Interviewer: An arginine stands out on this target's sheet, with aspartates nearby. The target is a DUF3617 family protein from Rhodobacterales: MIRLLCLLASSALGATHLYAQEHNFEVEPGQWRFEDSFNVPGLRIADSRTTTKCLAEDDDVQKSLSEIIRDMTGGRDNDCNVSNMSQLPGSISLDIACQTSEAGFQLQSSGRMRYEYGRTSYSGAMSGSLVLQGQEFPYEGQAFAERIGDC

The starting minibinder is: MKEKLLKQIGNFFMFGLKIIIITAIKEAKKLAKNGEMSSDETKKIIKAAASFVKKWRDMGIDDETVDEIEEEIKKD

In silico complex, binder last:
């Protein structure tokens, strides 16, 4: 009785270790399908896209999300900032705030992004509010992706 | 370690930002057409949007998004 229970406990610990390893890694390279949607109900705006892209092995120096956002939104003059970033096995969450002020054009946004992912798929959501010319509008978005094969 | 995912998070953010900018342009044009915004105010908003995305063009960032915004600027 006692010896059998010890063997079962050892097997359970091994299975738990395998699950942790499967959820504590980067998404796999390959051919991926992406499904994105974004909605601003107060402006009656909803848009979506489906794209397919090959995600190759990354041999570049590792970059933080803040550096990636800066590169994508204007380099050294980045109007967007990432804060409160939490990275756990299989999940990422962060806050993002953007602002711009050009003569006669004011856009501010604040929001939170949450992603859950495994090796071959992820689901993400974004929600928050934007202030456009002094008026506030809530927004929401969703990002789904799935590896569909080799490149 | 999560570079591929982080890049896709950035790409999704850019998709949302594109829609917000295009929405601002469309709304300014609508208000100008209805007489609720002056032609001068409308021109300022559109010039500012163009200047904002010019930074992305100059840095070589997301030319497809810049093209879509510039196309919206050109519409009647």
């Amino acid at each position: 009785m006692i010896r059998l229970l010890c063997l079962l406990a050892s097997s359970a610990l091994g299975a738990t270790h395998l699950y942790a390893q499967e959820h504590n890694f980067e998404v796999e390279p390959g051919q991926w399908r992406f499904e994105d949607s974004f909605n601003v109900p107060g402006l009656r705006i909803a848009d979506s896209r489906t794209t397919t892209k090959c995600l190759a092995e990354d041999d570049d120096v590792q970059k933080s999300l803040s550096e990636i956002i800066r590169d994508m939104t204007g380099g050294r003059d980045n109007d967007c900032n990432v804060s409160n970033m939490s990275q756990l096995p299989g999940s990422i969450s962060l806050d993002i705030a953007c602002q711009t002020s050009e003569a006669g054009f004011q856009l501010q946004s604040s929001g939170r992004m949450r992603y859950e992912y495994g090796r071959t798929s992820y689901s993400g959501a974004m929600s928050g509010s934007l202030v456009l010319q002094g008026q506030e509008f809530p927004y929401e978005g969703q990002a789904f992706a799935e590896r569909i094969g080799d490149c | 370690m999560k570079e591929k995912l982080l890049k896709q998070i950035g790409n999704f953010f850019m998709f949302g930002l594109k829609i917000i900018i295009i929405t601002a342009i469309k709304e300014a044009k609508k208000l100008a057409k209805n007489g609720e915004m002056s032609s001068d105010e409308t021109k300022k908003i559109i010039k500012a949007a163009a200047s904002f995305v010019k930074k992305w063009r100059d840095m070589g960032i997301d030319d497809e998004t810049v093209d879509e915004i510039e196309e919206e600027i050109k519409k009647d």

Designer: Its first helix runs past that arginine, the target's Arg49. All structures and outcomes here are computed, not measured. Changed residues are the binder's, and the partners they touch are the target's.

Interviewer: Thr23, in that helix, meets Leu43 and Ile45. Does T23S leave predicted binding unchanged?

Designer: Essentially, yes, so the start remains the running best. Serine keeps Ile45, and the lost methyl seems dispensable.

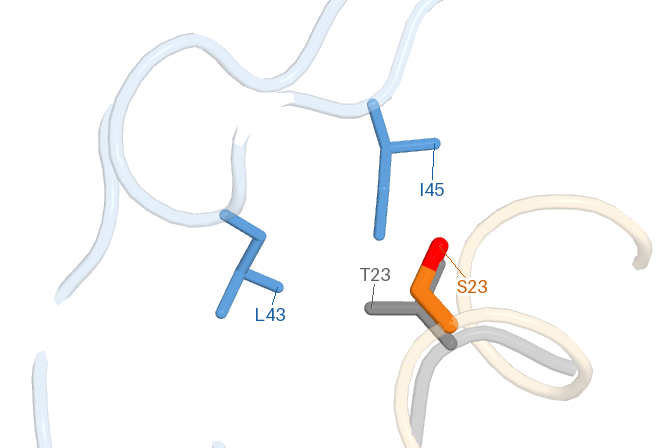
T23S near Leu43 and Ile45, with the old side chain gray, the new orange and target residues blue. The close-ups each come from a single predicted structure, whose polar contacts are dashed; the description keeps to bonds found in a majority of the models.

Interviewer: Glu3 hydrogen-bonds to Glu26, Phe12 nestles among Met113, Met126 and Ala143, and Ala24 touches Phe105. Would E3H/F12S/A24F leave modelled binding unaffected?

Designer: No, it drops. Ser12 bonds to Asp36 but vacates the ring's pocket, a likely cost, though His3 also loses its Glu26 bond.

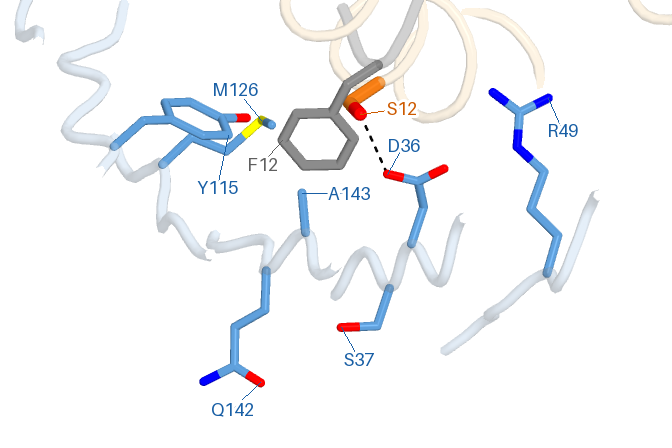
F12S near Asp36, Met126 and Ala143.

Interviewer: Glu3 also borders Asp58, Gln8 touches Phe34 and Tyr122, and second-helix Ile45 and Ala48 meet Phe105. Would ordering E3K/Q8K/I45M/A48K give me a better predicted binder?

Designer: No, a far worse one. The model cannot place it reliably, so contacts offer no explanation.

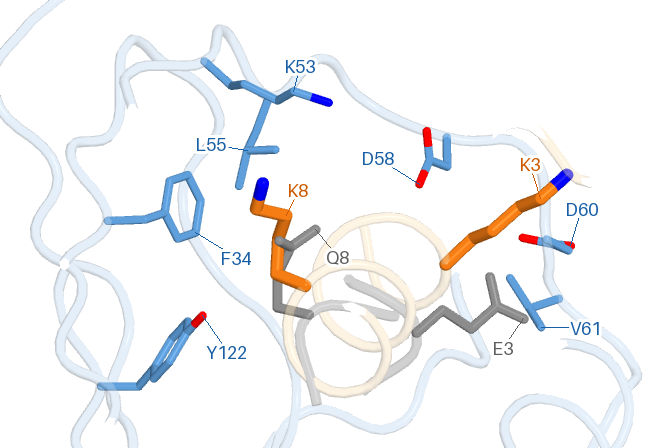
Q8K and E3K near Phe34, Asp58 and Tyr122.

Interviewer: Ile20 sits against Phe38, Leu107 and Leu130. Does I20L leave computed binding unchanged?

Designer: No, it goes up, giving a new running best. Leucine trades Leu107 for Tyr139. Branching farther from the backbone probably fits this hydrophobic patch better, and leucine also suits a helix.

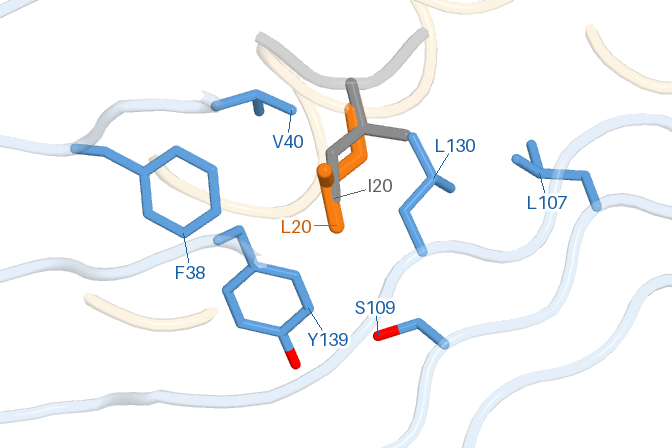
I20L near Phe38, Leu107, Leu130 and Tyr139.

Interviewer: Leu6 grazes Leu65, while Lys26 and Leu31 have no lasting partners. Would L6V/K26R/L31Q leave predicted binding unaffected?

Designer: Essentially, yes, and it is set aside. Val6 rests on Leu65, and the others only brush the target, suggesting tolerant positions.

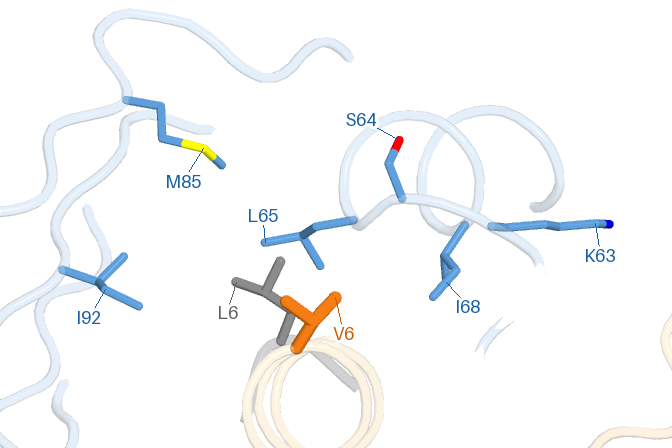
L6V near Leu65 and Ile68.

Interviewer: Asn11 hydrogen-bonds to Arg49, Thr23 is back in play, and the binder's Glu27 lies on Leu43 and Leu132. Would N11D/T23S/E27F be a better binder in the model?

Designer: Yes, and all three carry forward. Asp11 adds a salt bridge to Arg49, despite nearby Asp36. Phe27 replaces a charge on a greasy surface and reaches Phe137. Either could explain it, since T23S alone made little difference.

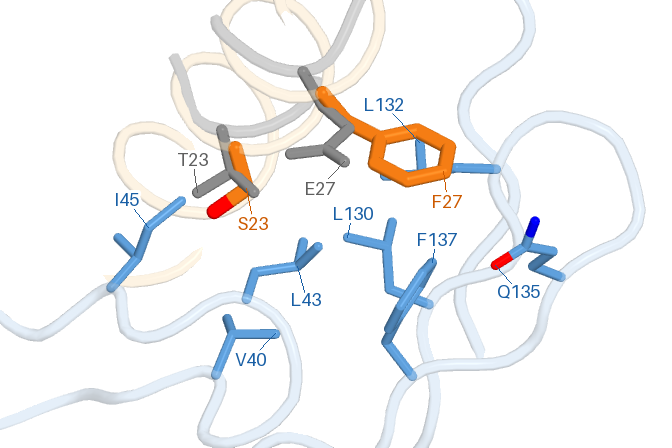
E27F and T23S near Leu43, Leu132 and Phe137.

Interviewer: Lys26 now touches the target's Ile45. Does K26R leave expected binding unchanged?

Designer: Yes, about the same, so lysine stays. Arginine makes the same contact, probably through its similar hydrocarbon stem.

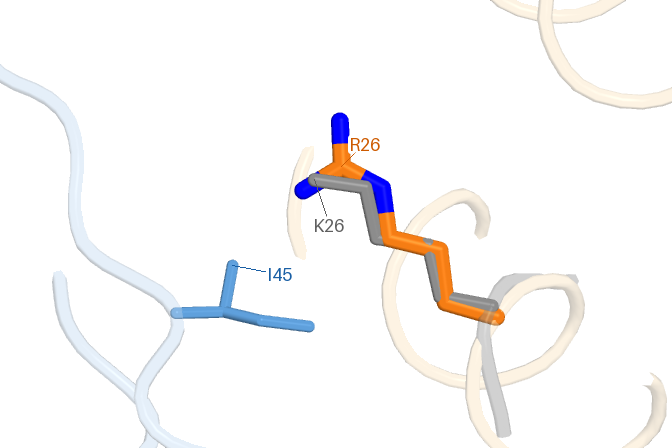
K26R beside the target's Ile45.

Interviewer: Gly16 skims Phe38, Ile19 meets Phe38 and Asp47, loop residue Met37 touches Gln133, and Ala48 touches Phe105. Would G16A/I19N/M37L/A48K leave predicted binding unaffected?

Designer: No, it rises, and this becomes the running best. Ala16 fits against Phe38 and Met126, Asn19 hydrogen-bonds to Asp47, Leu37 finds Phe105, and Lys48 forms a salt bridge with Glu102. Each plausibly helps, but none is isolated. A48K was also in the far worse mutant, so context matters.

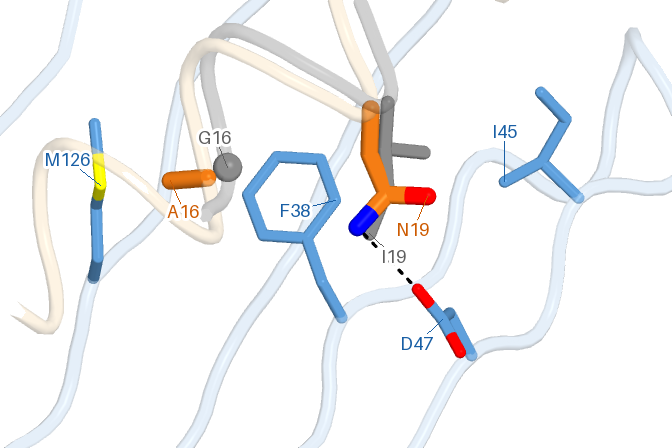
I19N and G16A near Phe38, Asp47 and Met126.

Interviewer: Gln8 meets Phe34, Phe13 meets Ile69 and Ile96, the binder's Ile45 meets Phe105, and third-helix Glu68 is near Asp47. Would Q8Y/F13M/I45V/E68G give me a better predicted binder?

Designer: No, an equivalent one, which is not kept. Tyr8 adds Leu55, Met13 and Val45 retain hydrophobic partners, and Gly68 removes a like-charge pairing. Lost bonds to Glu26 may offset any gain.

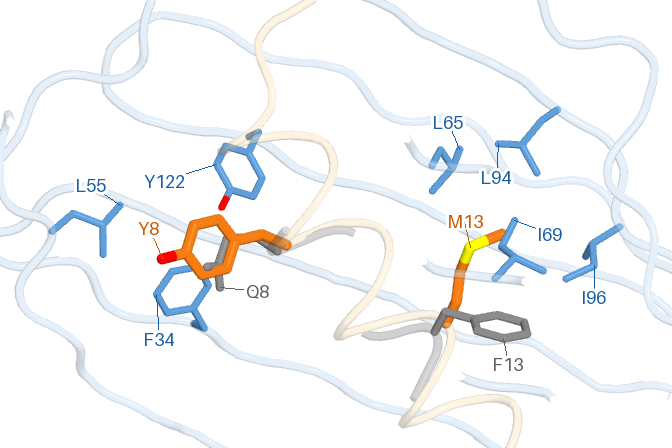
F13M and Q8Y near Phe34, Leu55, Ile69 and Ile96.

Interviewer: Phe15 covers the strands around Phe38 and Arg49, Asn19 bonds to Asp47, Leu31 skims Gln133, and Lys55 touches Gly74. Does F15W/N19V/L31Q/K55Q leave modelled binding unchanged?

Designer: No, it goes down. Trp15 keeps the same partners, but Val19 cannot hydrogen-bond to Asp47, and the binder's Asp11 loses its backbone bond with Arg49. Those polar losses may be responsible.

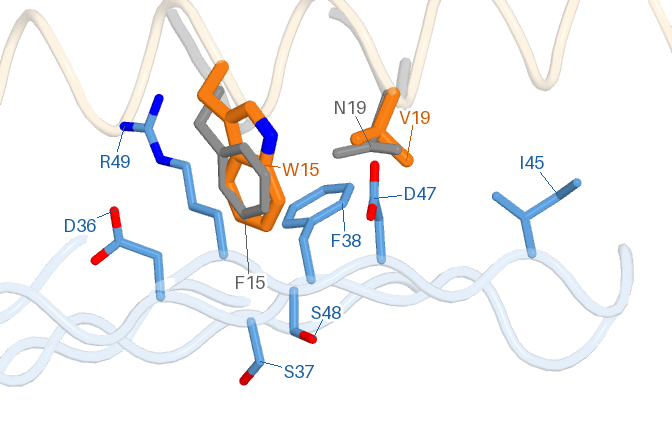
F15W and N19V near Phe38, Asp47 and Arg49.

Interviewer: Glu3 bonds to Glu26, Leu6 meets Leu65, Glu41 grazes Gly104, and Phe52 lies on Thr73. Would E3K/L6V/E41Q/F52Q leave computed binding unaffected?

Designer: Essentially, yes, so nothing carries forward. Lys3 makes only faint contact, while Gln41 and Gln52 bond to the backbone of Ala103 and Met72. Gains and losses perhaps cancel.

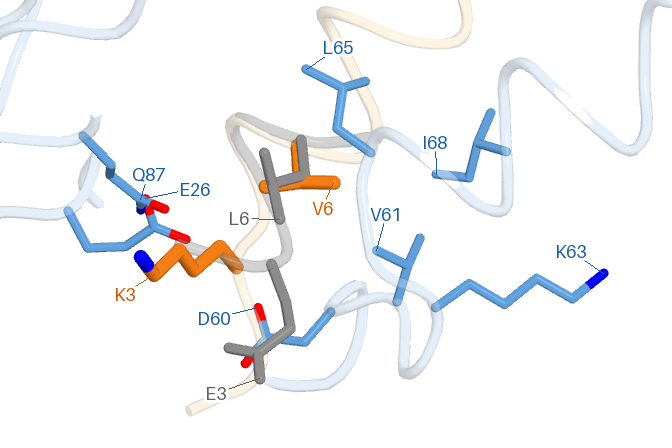
E3K and L6V near Glu26, Val61 and Leu65.

Interviewer: Leu5 rests on Tyr117 and Tyr122, Gly10 skims Ile68, and Phe52 touches Thr73 and Asn78. Would L5E/G10S/F52Y be better in the predictions?

Designer: No, equivalent, and the running best stands. Glu5 turns to Val27's backbone and Tyr52 bonds to Asp79, while the binder's tip loosens its earlier hold on Glu26. That end seems to have several workable arrangements.

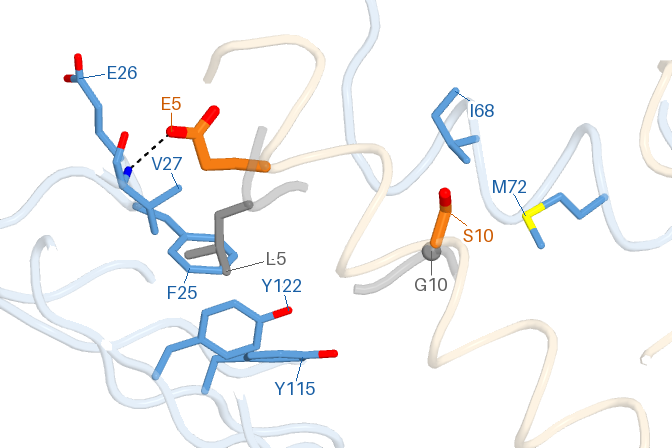
L5E and G10S near Val27, Ile68 and Tyr122.

Interviewer: Lys7 touches Val61, Phe12 fills its pocket, and Glu68 neighbours Asp47. Does K7Y/F12P/E68K leave predicted binding unchanged?

Designer: No, it falls steeply, and the binder shifts. Tyr7 and Lys68 find no lasting partners, and Pro12 loses both methionines. Proline probably compounds the missing ring by distorting the helix.

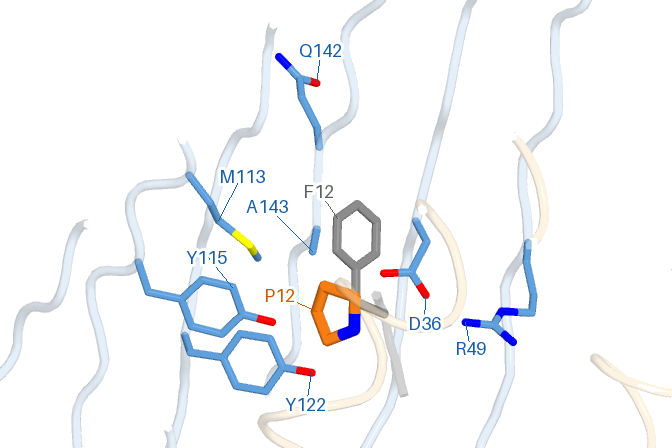
F12P near Met113, Tyr115 and Ala143.

Interviewer: Gly10 skims Leu65, Phe13 meets Ile96, Lys48 pairs with Glu102, and Trp56 bonds to Met72's backbone. Would G10L/F13L/K48L/W56M leave expected binding unaffected?

Designer: Essentially, yes, and it is not adopted. Leu10 settles on Leu65 and Ile68, and Leu13 reaches Met113 and Met126. That packing may compensate for the lost salt bridge and hydrogen bond.

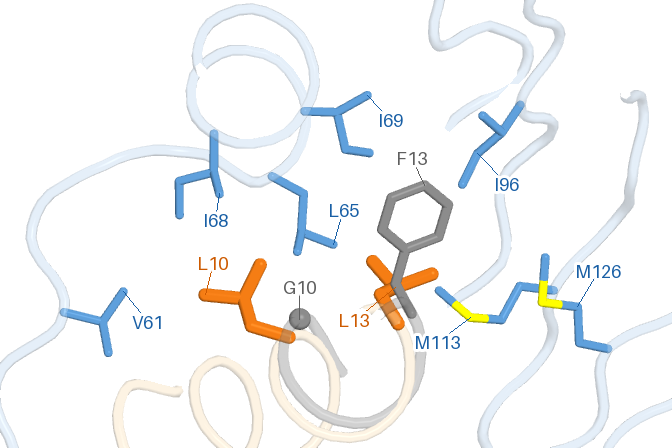
F13L and G10L near Leu65, Ile68, Ile96 and Met113.

Interviewer: Lys2, ahead of the first helix, hydrogen-bonds to Gln87. Would ordering K2R improve predicted binding?

Designer: No, it is equivalent, so lysine remains. Arginine merely brushes Phe25, suggesting the Gln87 bond matters little.

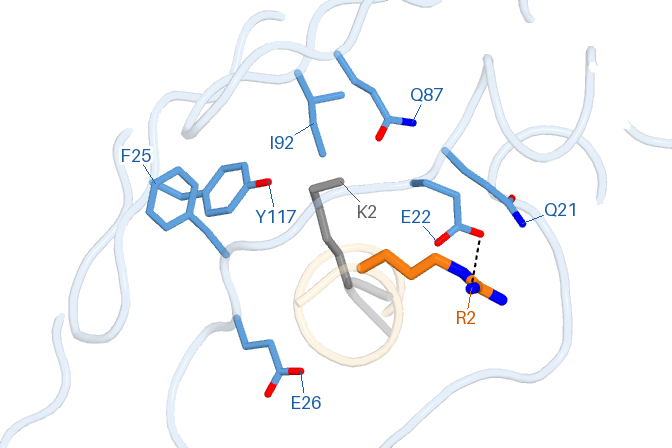
K2R near Phe25 and Gln87.

Interviewer: Phe12 occupies its pocket, Met14 touches Met72, Leu17 skims Thr73, and Ala24 grazes Leu107. Does F12Q/M14E/L17F/A24V leave modelled binding unchanged?

Designer: No, it goes down. Phe17 and Val24 make firmer contact, but Gln12 loses Met113 and Met126. Every mutant lacking Phe12 fares worse, which implicates the ring, though it never changes alone.

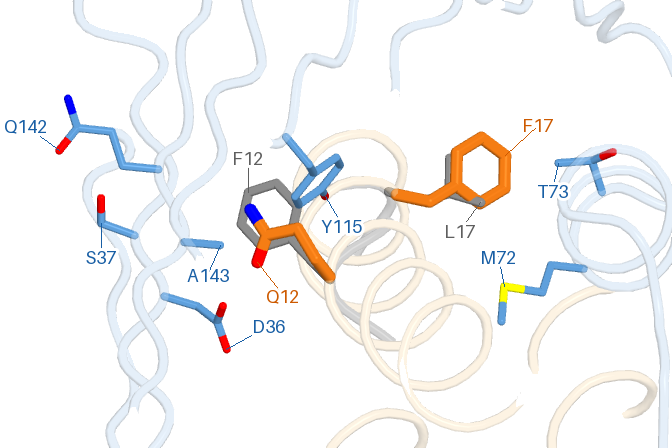
F12Q and L17F near Thr73, Tyr115 and Ala143.

Interviewer: Which design comes out best?

Designer: The one carrying N11D/G16A/I19N/I20L/T23S/E27F/M37L/A48K, predicted to bind far better than the start: MKEKLLKQIGDFFMFALKNLIISAIKFAKKLAKNGELSSDETKKIIKKAASFVKKWRDMGIDDETVDEIEEEIKKD

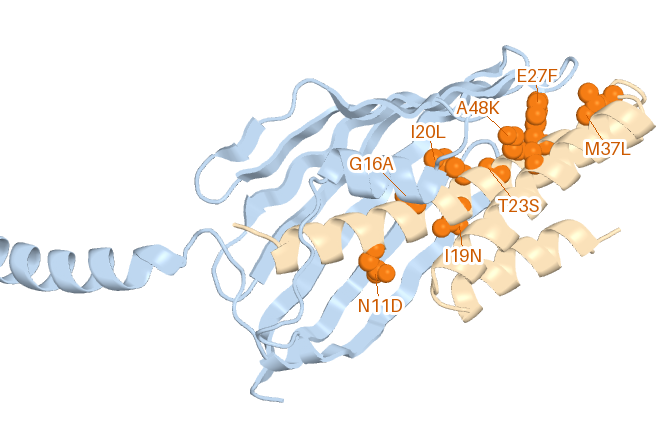
The final complex, with the target pale blue, the binder pale orange and changed side chains as orange spheres.

Interviewer: What does this target want from a binder?

Designer: The predictions favor an unbroken first helix with Phe12 against Met113 and Met126, and Phe15 across the strands. Leucine suits position 20, the only gain traced to a single change. With less certainty, they favor alanine at 16 beside Phe38, and hydrophobic side chains at 27 and 37 around Phe105. Charged target residues seem to want matching partners: Asp11 for Arg49, Asn19 for Asp47 and, less critically, Lys48 for Glu102. Position 13 appears to accept several hydrophobic residues, and 2, 23 and 26 tolerate conservative changes. The predictions argue against polar residues or proline at 12, and tentatively against losing the hydrogen bond at 19.